# Mutating a helical minibinder against a Spo0A homolog

The surface covered by this binder comprised a helix with exposed hydrophobic side chains and a neighboring polar loop. It belonged to the Stage 0 sporulation protein A homolog from the Terrabacteria group. All structures and outcomes described here were predicted by a model, not observed in experiments.

Target sequence: MKIKVMITDDQRLMREGLKTILDLEDDLTVVQLCENGKDTLEKLPSVRPDVILMDIRMPIMDGVECTRIIKQQYPEVKILILTTFDDDEFIIDALKNGAVGYILKDLSSEKLVSSIRDAYKGNSIMQPEIAAKVISHISESINYSDFKSMNKDSQEISIISKEVNTKLKLTNREREILNLVGEGMSNTEIAKKLYISVGTVKNYISNLYSKLEVEDRSKLTLYAIKENSSN

Starting 75-residue binder: MKLDDFKTKKSVLKYLMYALDLAEASDNKDEASMLINLIKAALKMIDNGEFGSPKFNKVFKVLFEFGESIRKKQQ

The predicted pose of the binder on its target:
Amino acid sequence: MKIKVMITDDQRLMREGLKTILDLEDDLTVVQLCENGKDTLEKLPSVRPDVILMDIRMPIMDGVECTRIIKQQYPEVKILILTTFDDDEFIIDALKNGAVGYILKDLSSEKLVSSIRDAYKGNSIMQPEIAAKVISHISESINYSDFKSMNKDSQEISIISKEVNTKLKLTNREREILNLVGEGMSNTEIAKKLYISVGTVKNYISNLYSKLEVEDRSKLTLYAIKENSSN
Amino acid sequence: MKLDDFKTKKSVLKYLMYALDLAEASDNKDEASMLINLIKAALKMIDNGEFGSPKFNKVFKVLFEFGESIRKKQQ
Repeated sequence: MKIKVMITDDQRLMREGLKTILDLEDDLTVVQLCENGKDTLEKLPSVRPDVILMDIRMPIMDGVECTRIIKQQYPEVKILILTTFDDDEFIIDALKNGAVGYILKDLSSEKLVSSIRDAYKGNSIMQPEIAAKVISHISESINYSDFKSMNKDSQEISIISKEVNTKLKLTNREREILNLVGEGMSNTEIAKKLYISVGTVKNYISNLYSKLEVEDRSKLTLYAIKENSSN
Repeated sequence: MKLDDFKTKKSVLKYLMYALDLAEASDNKDEASMLINLIKAALKMIDNGEFGSPKFNKVFKVLFEFGESIRKKQQ
């Protein structure tokens, strides 16, 4: 059976983005989208989710008040807060009201999905720095490294693409395979086109990862797209 | 630019690179991060041979909406 997820966020595009990402997972399904806390409360009796992703700042009824009411009426529903780092006061209040934890809106899809699975199990989802704020009222020196890492990851994709172009020279065969990756071909399609084994293609792809200092197929493909456009 | 302009793997891949540049330049970290996640999802689906599937078309449609939202704000 799939984990039933409800998303409450006042931004339509964010609701659609979250649904799109979560519905790619075989064990998750988004069963309802809600625009604010009031909308969430109106739909809960008929939908009955396992986990709610609850934005904090929303018009009409915010996530702190909504969490309080839900935990009084539906204590089995797990509430996972969506937040930015400048919402610390609201995060603390929502956790006091019974939310199982929080996730950052700029978190990778992998961490978002794992957080929902952990919330479903009843595990607390809290970075140590935020937990310290909840317990001890120490606030200003915590969390910066986590937020910086996430922002760096987004910017790093673009920076890595640019820097790697200038550092490595590829063999003719490696460039040929890179170009085909940039055209969206799978390893099987490349193998067929070049009349070589899939294993040989995988070996060339592994060399490209090393030479271009890219971590996975997605980053290699982005590099190849930019290289093809430039040439 | 309209969604209907992107019918081929090549045109879609070119848009994905453009969208990555938009995300890099964006002041809206939440939208930029979601756009990056959607780009990664689209690329994985292309690599898995899912280009043009209903699932892929849904991912790309939402991706394109994020890209256009960010582009408008950068003007």

Binder helices 2 and 3 lay against the target helix running from Arg12 to Leu24, and helix 2 also reached the target loop from Lys105 to Ser108. Each mutant was made from, and compared with, the best binder so far, called the template.

## 1. K29N + S33T + A41K

In binder helix 2, Ser33 hydrogen-bonded to the backbone of target Asp106, Lys29 grazed that residue, and Ala41 brushed target Ile21 and Leu24. Predicted affinity fell sharply, and the mutant was discarded.

No reliable binding arrangement emerged. A branched threonine may have crowded the loop, or lysine may have suited the hydrophobic patch poorly.

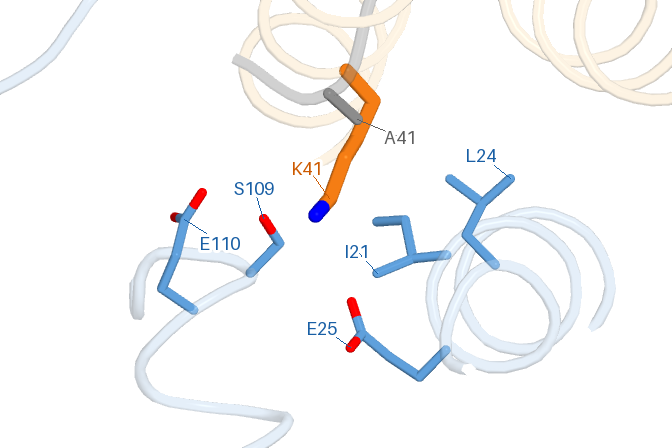
A41K is shown near target Ile21, Leu24 and Glu25, with the old side chain gray, the new one orange and target residues blue. Throughout, dashed lines are the polar contacts of just the one model drawn; the text goes by what most predictions agree on, which may be fewer bonds.

## 2. D21E + D47I

Neither binder Asp21 in helix 1 nor Asp47 in helix 2 touched the target consistently. The modelled interaction got much weaker, and the template was kept.

The binder could not be placed with confidence, a loss the original contacts did not explain.

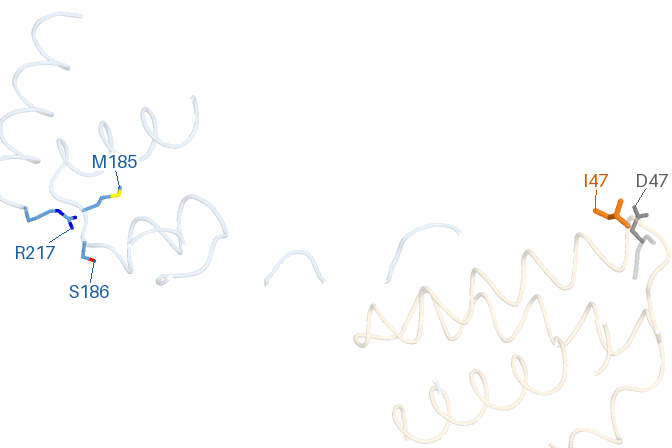
D47I is shown with target Met185, Ser186 and Arg217.

## 3. F66L

Phe66, in binder helix 3, rested against target Leu13, Met14 and Gly17. Its replacement was predicted to impair binding severely and was rejected.

The binder's position became uncertain. Leucine is hydrophobic too, but this template may have depended on the broader aromatic ring.

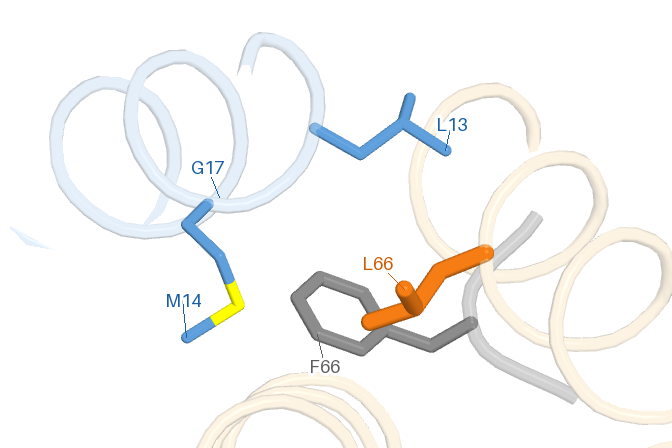
F66L appears beside target Leu13, Met14 and Gly17.

## 4. K9N + M17W + I36T

Binder Lys9 and Met17 in helix 1 and Ile36 in helix 2 had no persistent target partners. The modelled interface deteriorated, so the template stood.

The new side chains found no partners either, but the binder shifted. Its Asp30 gained a hydrogen bond to target Thr84 and its Met45 met target Leu24, while its Phe66 left target Gly17. Extra contacts thus did not guarantee improvement.

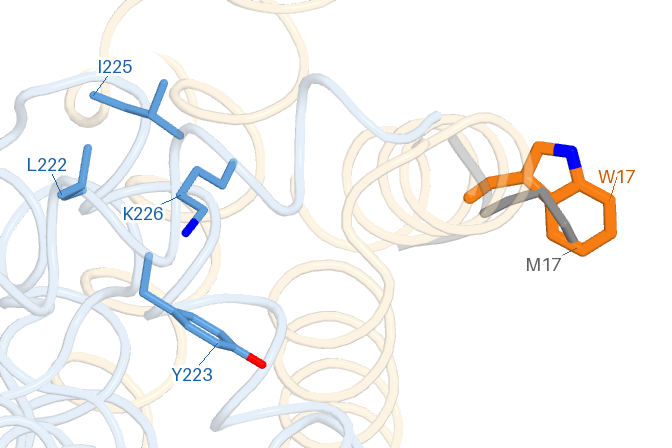
M17W is drawn with target Leu222, Tyr223, Ile225 and Lys226.

## 5. I46M

Ile46, in binder helix 2, made no lasting contact with the target. Predicted affinity was essentially unchanged, and the mutation was not adopted.

Although the binder moved, methionine also stayed out of contact, which probably made this hydrophobic exchange tolerable.

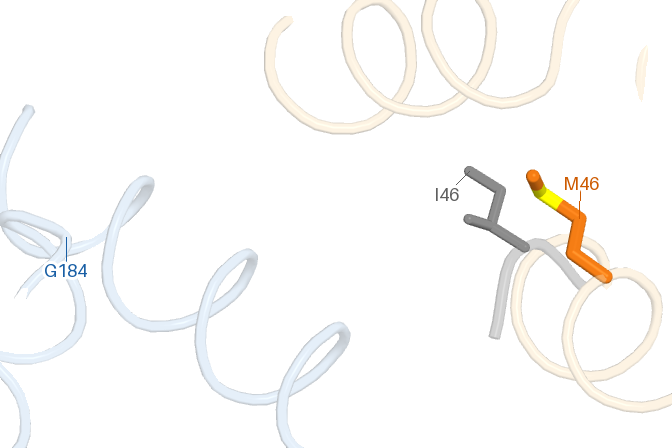
I46M is shown with target Gly184.

## 6. K9R + D30A

Binder Lys9 lacked a regular partner, while Asp30 in helix 2 lay against target Lys105 and near target Asp106. Predicted affinity rose, and this mutant became the template.

Binder Ala30 kept the contact with target Lys105. In a shifted pose, binder Arg9 formed a backbone hydrogen bond with target Glu213, binder Leu13 met target Lys167 and Leu168, and binder Lys14 also reached that leucine. Removing repulsion between the aspartates plausibly helped, although neither mutation was tested alone.

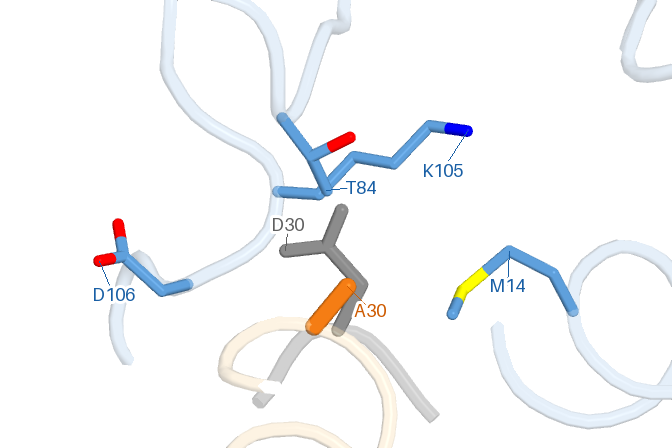
D30A appears with target Thr84, Lys105 and Asp106.

## 7. M17G

In the new template, binder Met17 lay against target Ser161, Val164 and Asn165. With glycine there, the modelled interaction got stronger, and the mutation was carried forward.

The binder moved again, its Gly17 just grazing target Ile225. Binder Leu13 and Lys14 lost their recent contacts, while Arg9 settled against target Gly184, hydrogen-bonded to its backbone and formed a salt bridge with target Glu189. Removing bulk apparently let helix 1 find a better seat, outweighing glycine's usual cost to a helix.

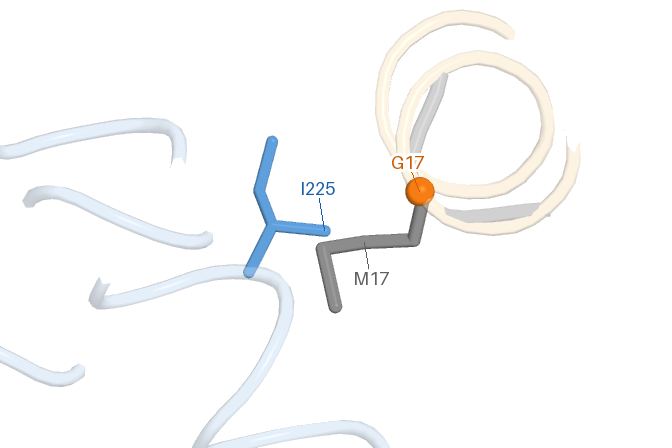
M17G is shown near target Ile225, with the old binder laid onto the new pose.

## 8. L38D + S69A

Binder Leu38 in helix 2 covered target Thr20 and Ile21, and Ser69 in helix 3 skimmed target Leu13. The modelled interface deteriorated badly, and both mutations were dropped.

No dependable complex was predicted. The likelier cause was the aspartate, since burying a charge against a largely nonpolar surface strips away its water without compensation.

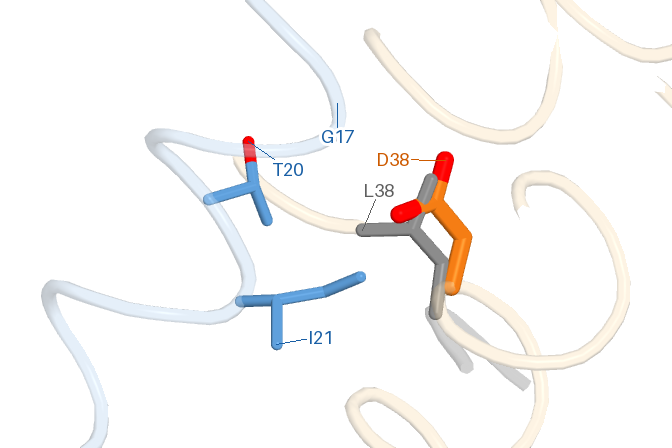
L38D is drawn with target Gly17, Thr20 and Ile21.

## 9. E24Q + S33L

Glu24 in binder helix 1 formed a salt bridge with target Lys226, and binder Ser33 hydrogen-bonded to the backbone of target Asp106 and Leu107. Predicted affinity fell steeply, leaving the template in place.

The salt bridge disappeared, and leucine touched the loop without hydrogen-bonding to it. Binder Asn37 also lost its bond to target Leu107 and its contact with target Ser108. Replacing a small hydroxyl group with hydrocarbon probably disrupted this network, though the lost charge may have contributed.

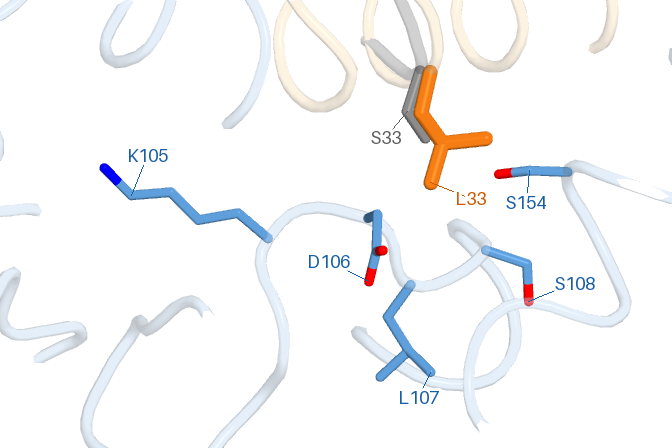
S33L appears beside target Lys105, Asp106, Leu107 and Ser108.

## 10. R9H + V62H

Binder Arg9 engaged target Gly184 and Glu189, while Val62 in binder helix 3 touched target Glu16. The pair was predicted to impair binding greatly and was set aside.

Binder His9 still touched target Gly184 but made neither the hydrogen bond nor the salt bridge, presumably because histidine is shorter and mostly neutral. A new hydrogen bond from binder His62 to target Thr20 did not rescue the mutant.

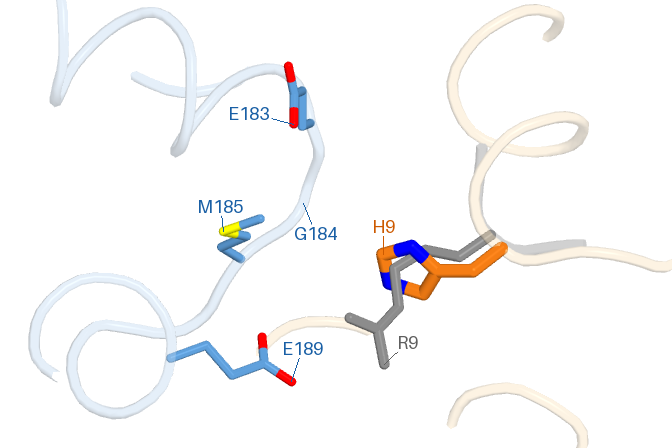
R9H is shown with target Gly184 and Glu189.

## 11. R9N + A30S

Binder Arg9 bridged target Gly184 and Glu189, and binder Ala30 sat against target Lys105. The modelled interaction got weaker, and the template was retained.

Binder Asn9 only brushed target Gly184. Binder Ser30 preserved the lysine contact, but nearby Ser33 lost its bond to target Leu107. The result again suggested a need for arginine's reach and charge, without isolating it.

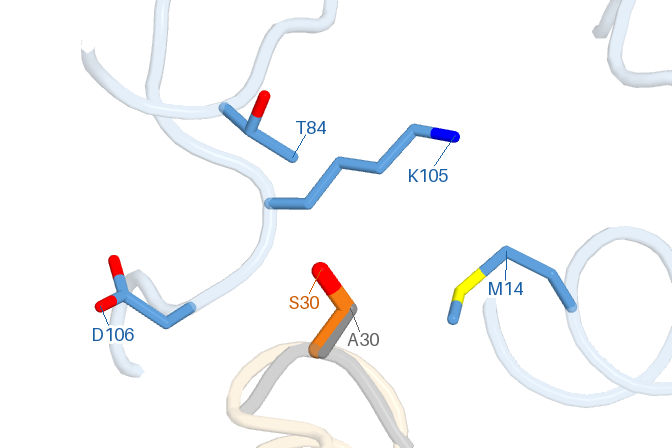
A30S is drawn with target Thr84, Lys105 and Asp106.

## 12. K29R + I36T + L63A

Binder Lys29 lightly touched target Asp106, whereas Ile36 and Leu63, in binder helices 2 and 3, had no regular partners. Together the mutations were predicted to improve binding, and all three entered the template.

Contacts at these positions stayed as they were, but binder Val59 gained a contact with target Leu24. A subtle adjustment of the helices was possible, though no single mutation could be credited.

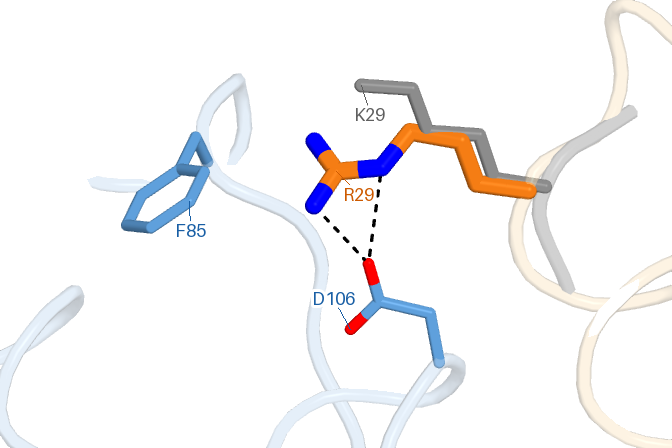
K29R appears with target Phe85 and Asp106.

## 13. V59M

Val59, in binder helix 3, nestled against target Thr20 and Leu24. Predicted affinity fell, so valine stayed.

Methionine touched the same residues, leaving the loss unexplained by contacts. Its longer, more flexible chain may have fitted less snugly.

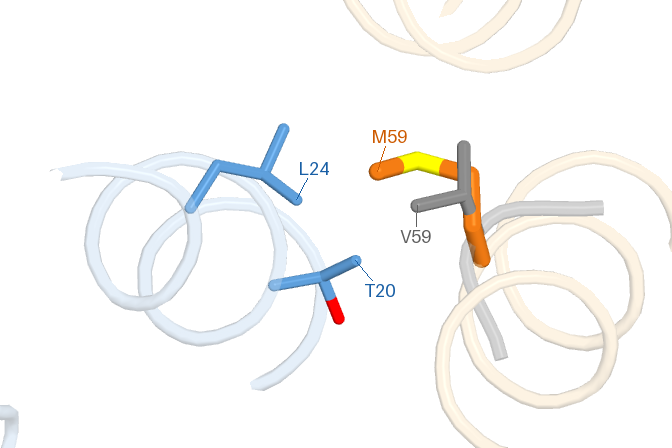
V59M is shown beside target Thr20 and Leu24.

## 14. D21S + L38I + V59D

Binder Asp21 now paired with target Lys226. Binder Leu38 and Val59 shared target Thr20 and touched target Ile21 and Leu24, respectively. The modelled interface deteriorated severely, and the mutant was rejected.

The salt bridge vanished, binder Ile38 contacted target Gly17 instead, and binder Asp59 hydrogen-bonded to target Thr20 but left Leu24. Binder Met34 and Ala41 picked up target Ile21 and Leu24, respectively. Even so, altered branching and a new charge probably spoiled the hydrophobic fit.

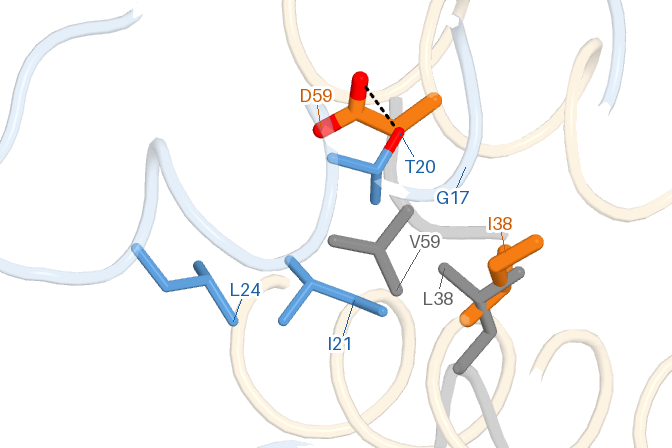
L38I and V59D are drawn with target Gly17, Thr20, Ile21 and Leu24.

## 15. M34P + L38F + K40R

In binder helix 2, Met34 covered target Gly17 and Leu18, Leu38 covered target Thr20 and Ile21, and Lys40 had no consistent partner. The modelled interaction got far weaker, and none of the mutations was kept.

No trustworthy pose remained. Proline may have distorted the helix, and phenylalanine may have overfilled the leucine's space.

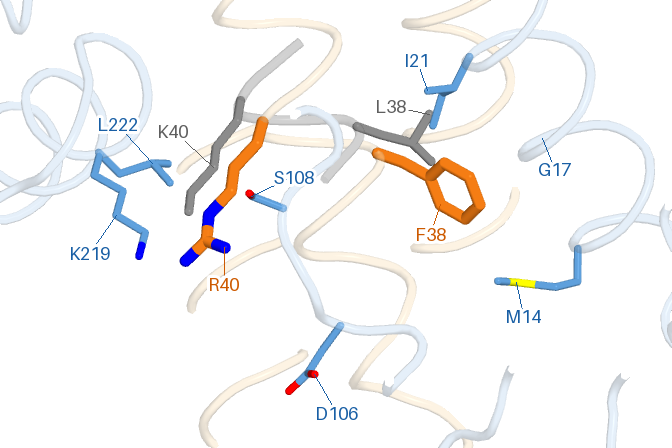
K40R and L38F appear with target Gly17, Ile21, Ser108 and Leu222.

## 16. D21K + M45L + F66L

Binder Asp21 formed its salt bridge with target Lys226, Met45 in helix 2 grazed target Leu24, and binder Phe66 touched target Leu13 and Met14. Predicted affinity held about level, and the template remained.

Binder Lys21 reached target Ser229 and Ser230, hydrogen-bonding to the former's backbone. Binder Leu45 still grazed target Leu24, Leu66 kept only target Leu13, and Lys40 gained target Leu222. F66L had been very costly in mutant 3, so either these new contacts compensated or this template depended less on the ring.

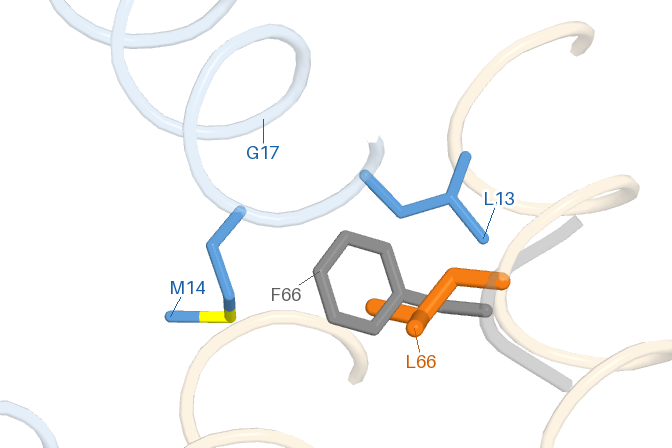
F66L is shown with target Leu13, Met14 and Gly17.

## The final design and the target's preferences

The best design was mutant 12, carrying K9R + M17G + K29R + D30A + I36T + L63A. Its interface was confidently modelled, and its predicted affinity had risen far above that of the starting binder.

Final sequence: MKLDDFKTRKSVLKYLGYALDLAEASDNRAEASMLTNLIKAALKMIDNGEFGSPKFNKVFKVAFEFGESIRKKQQ

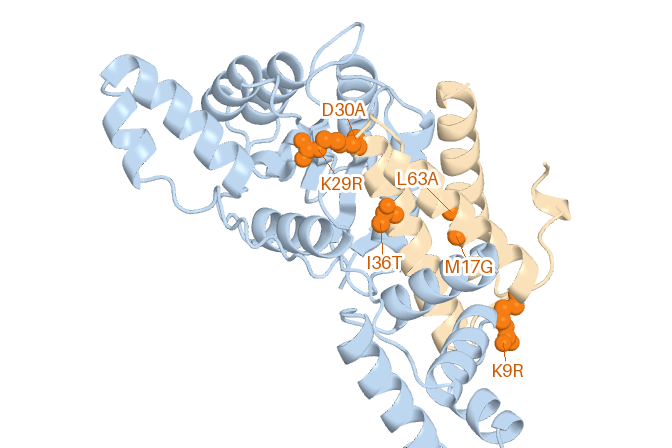
The final complex is shown with the target pale blue, the binder pale orange and side chains that differ from the start as orange spheres.

Along the target helix, the predictions favored a closely fitted hydrophobic face made of binder Met34, Leu38, Val59, Val62 and Phe66. At its edge, binder Lys58 and Glu65 paired with target Glu16 and Arg12. The target loop was best matched by binder Ser33 and Asn37, which hydrogen-bonded to its backbone, with a small, uncharged alanine at position 30.

In binder helix 1, the predictions favored a long, positive Arg9 for target Gly184 and Glu189, and glycine over methionine at position 17. Binder Leu13 covered target Ile225, and binder Leu20 joined Leu43 of helix 2 against target Leu222. Binder Asp21 and Glu24 paired with target Lys226, although the aspartate appeared replaceable in one combination.

The predictions disfavored replacing binder Arg9, Ser33 or Leu38, lengthening Val59, placing charge against the hydrophobic patch or an acid beside target Asp106, and putting proline in helix 2. Most of these preferences were inferred from combined mutations and were therefore less certain than those from single ones.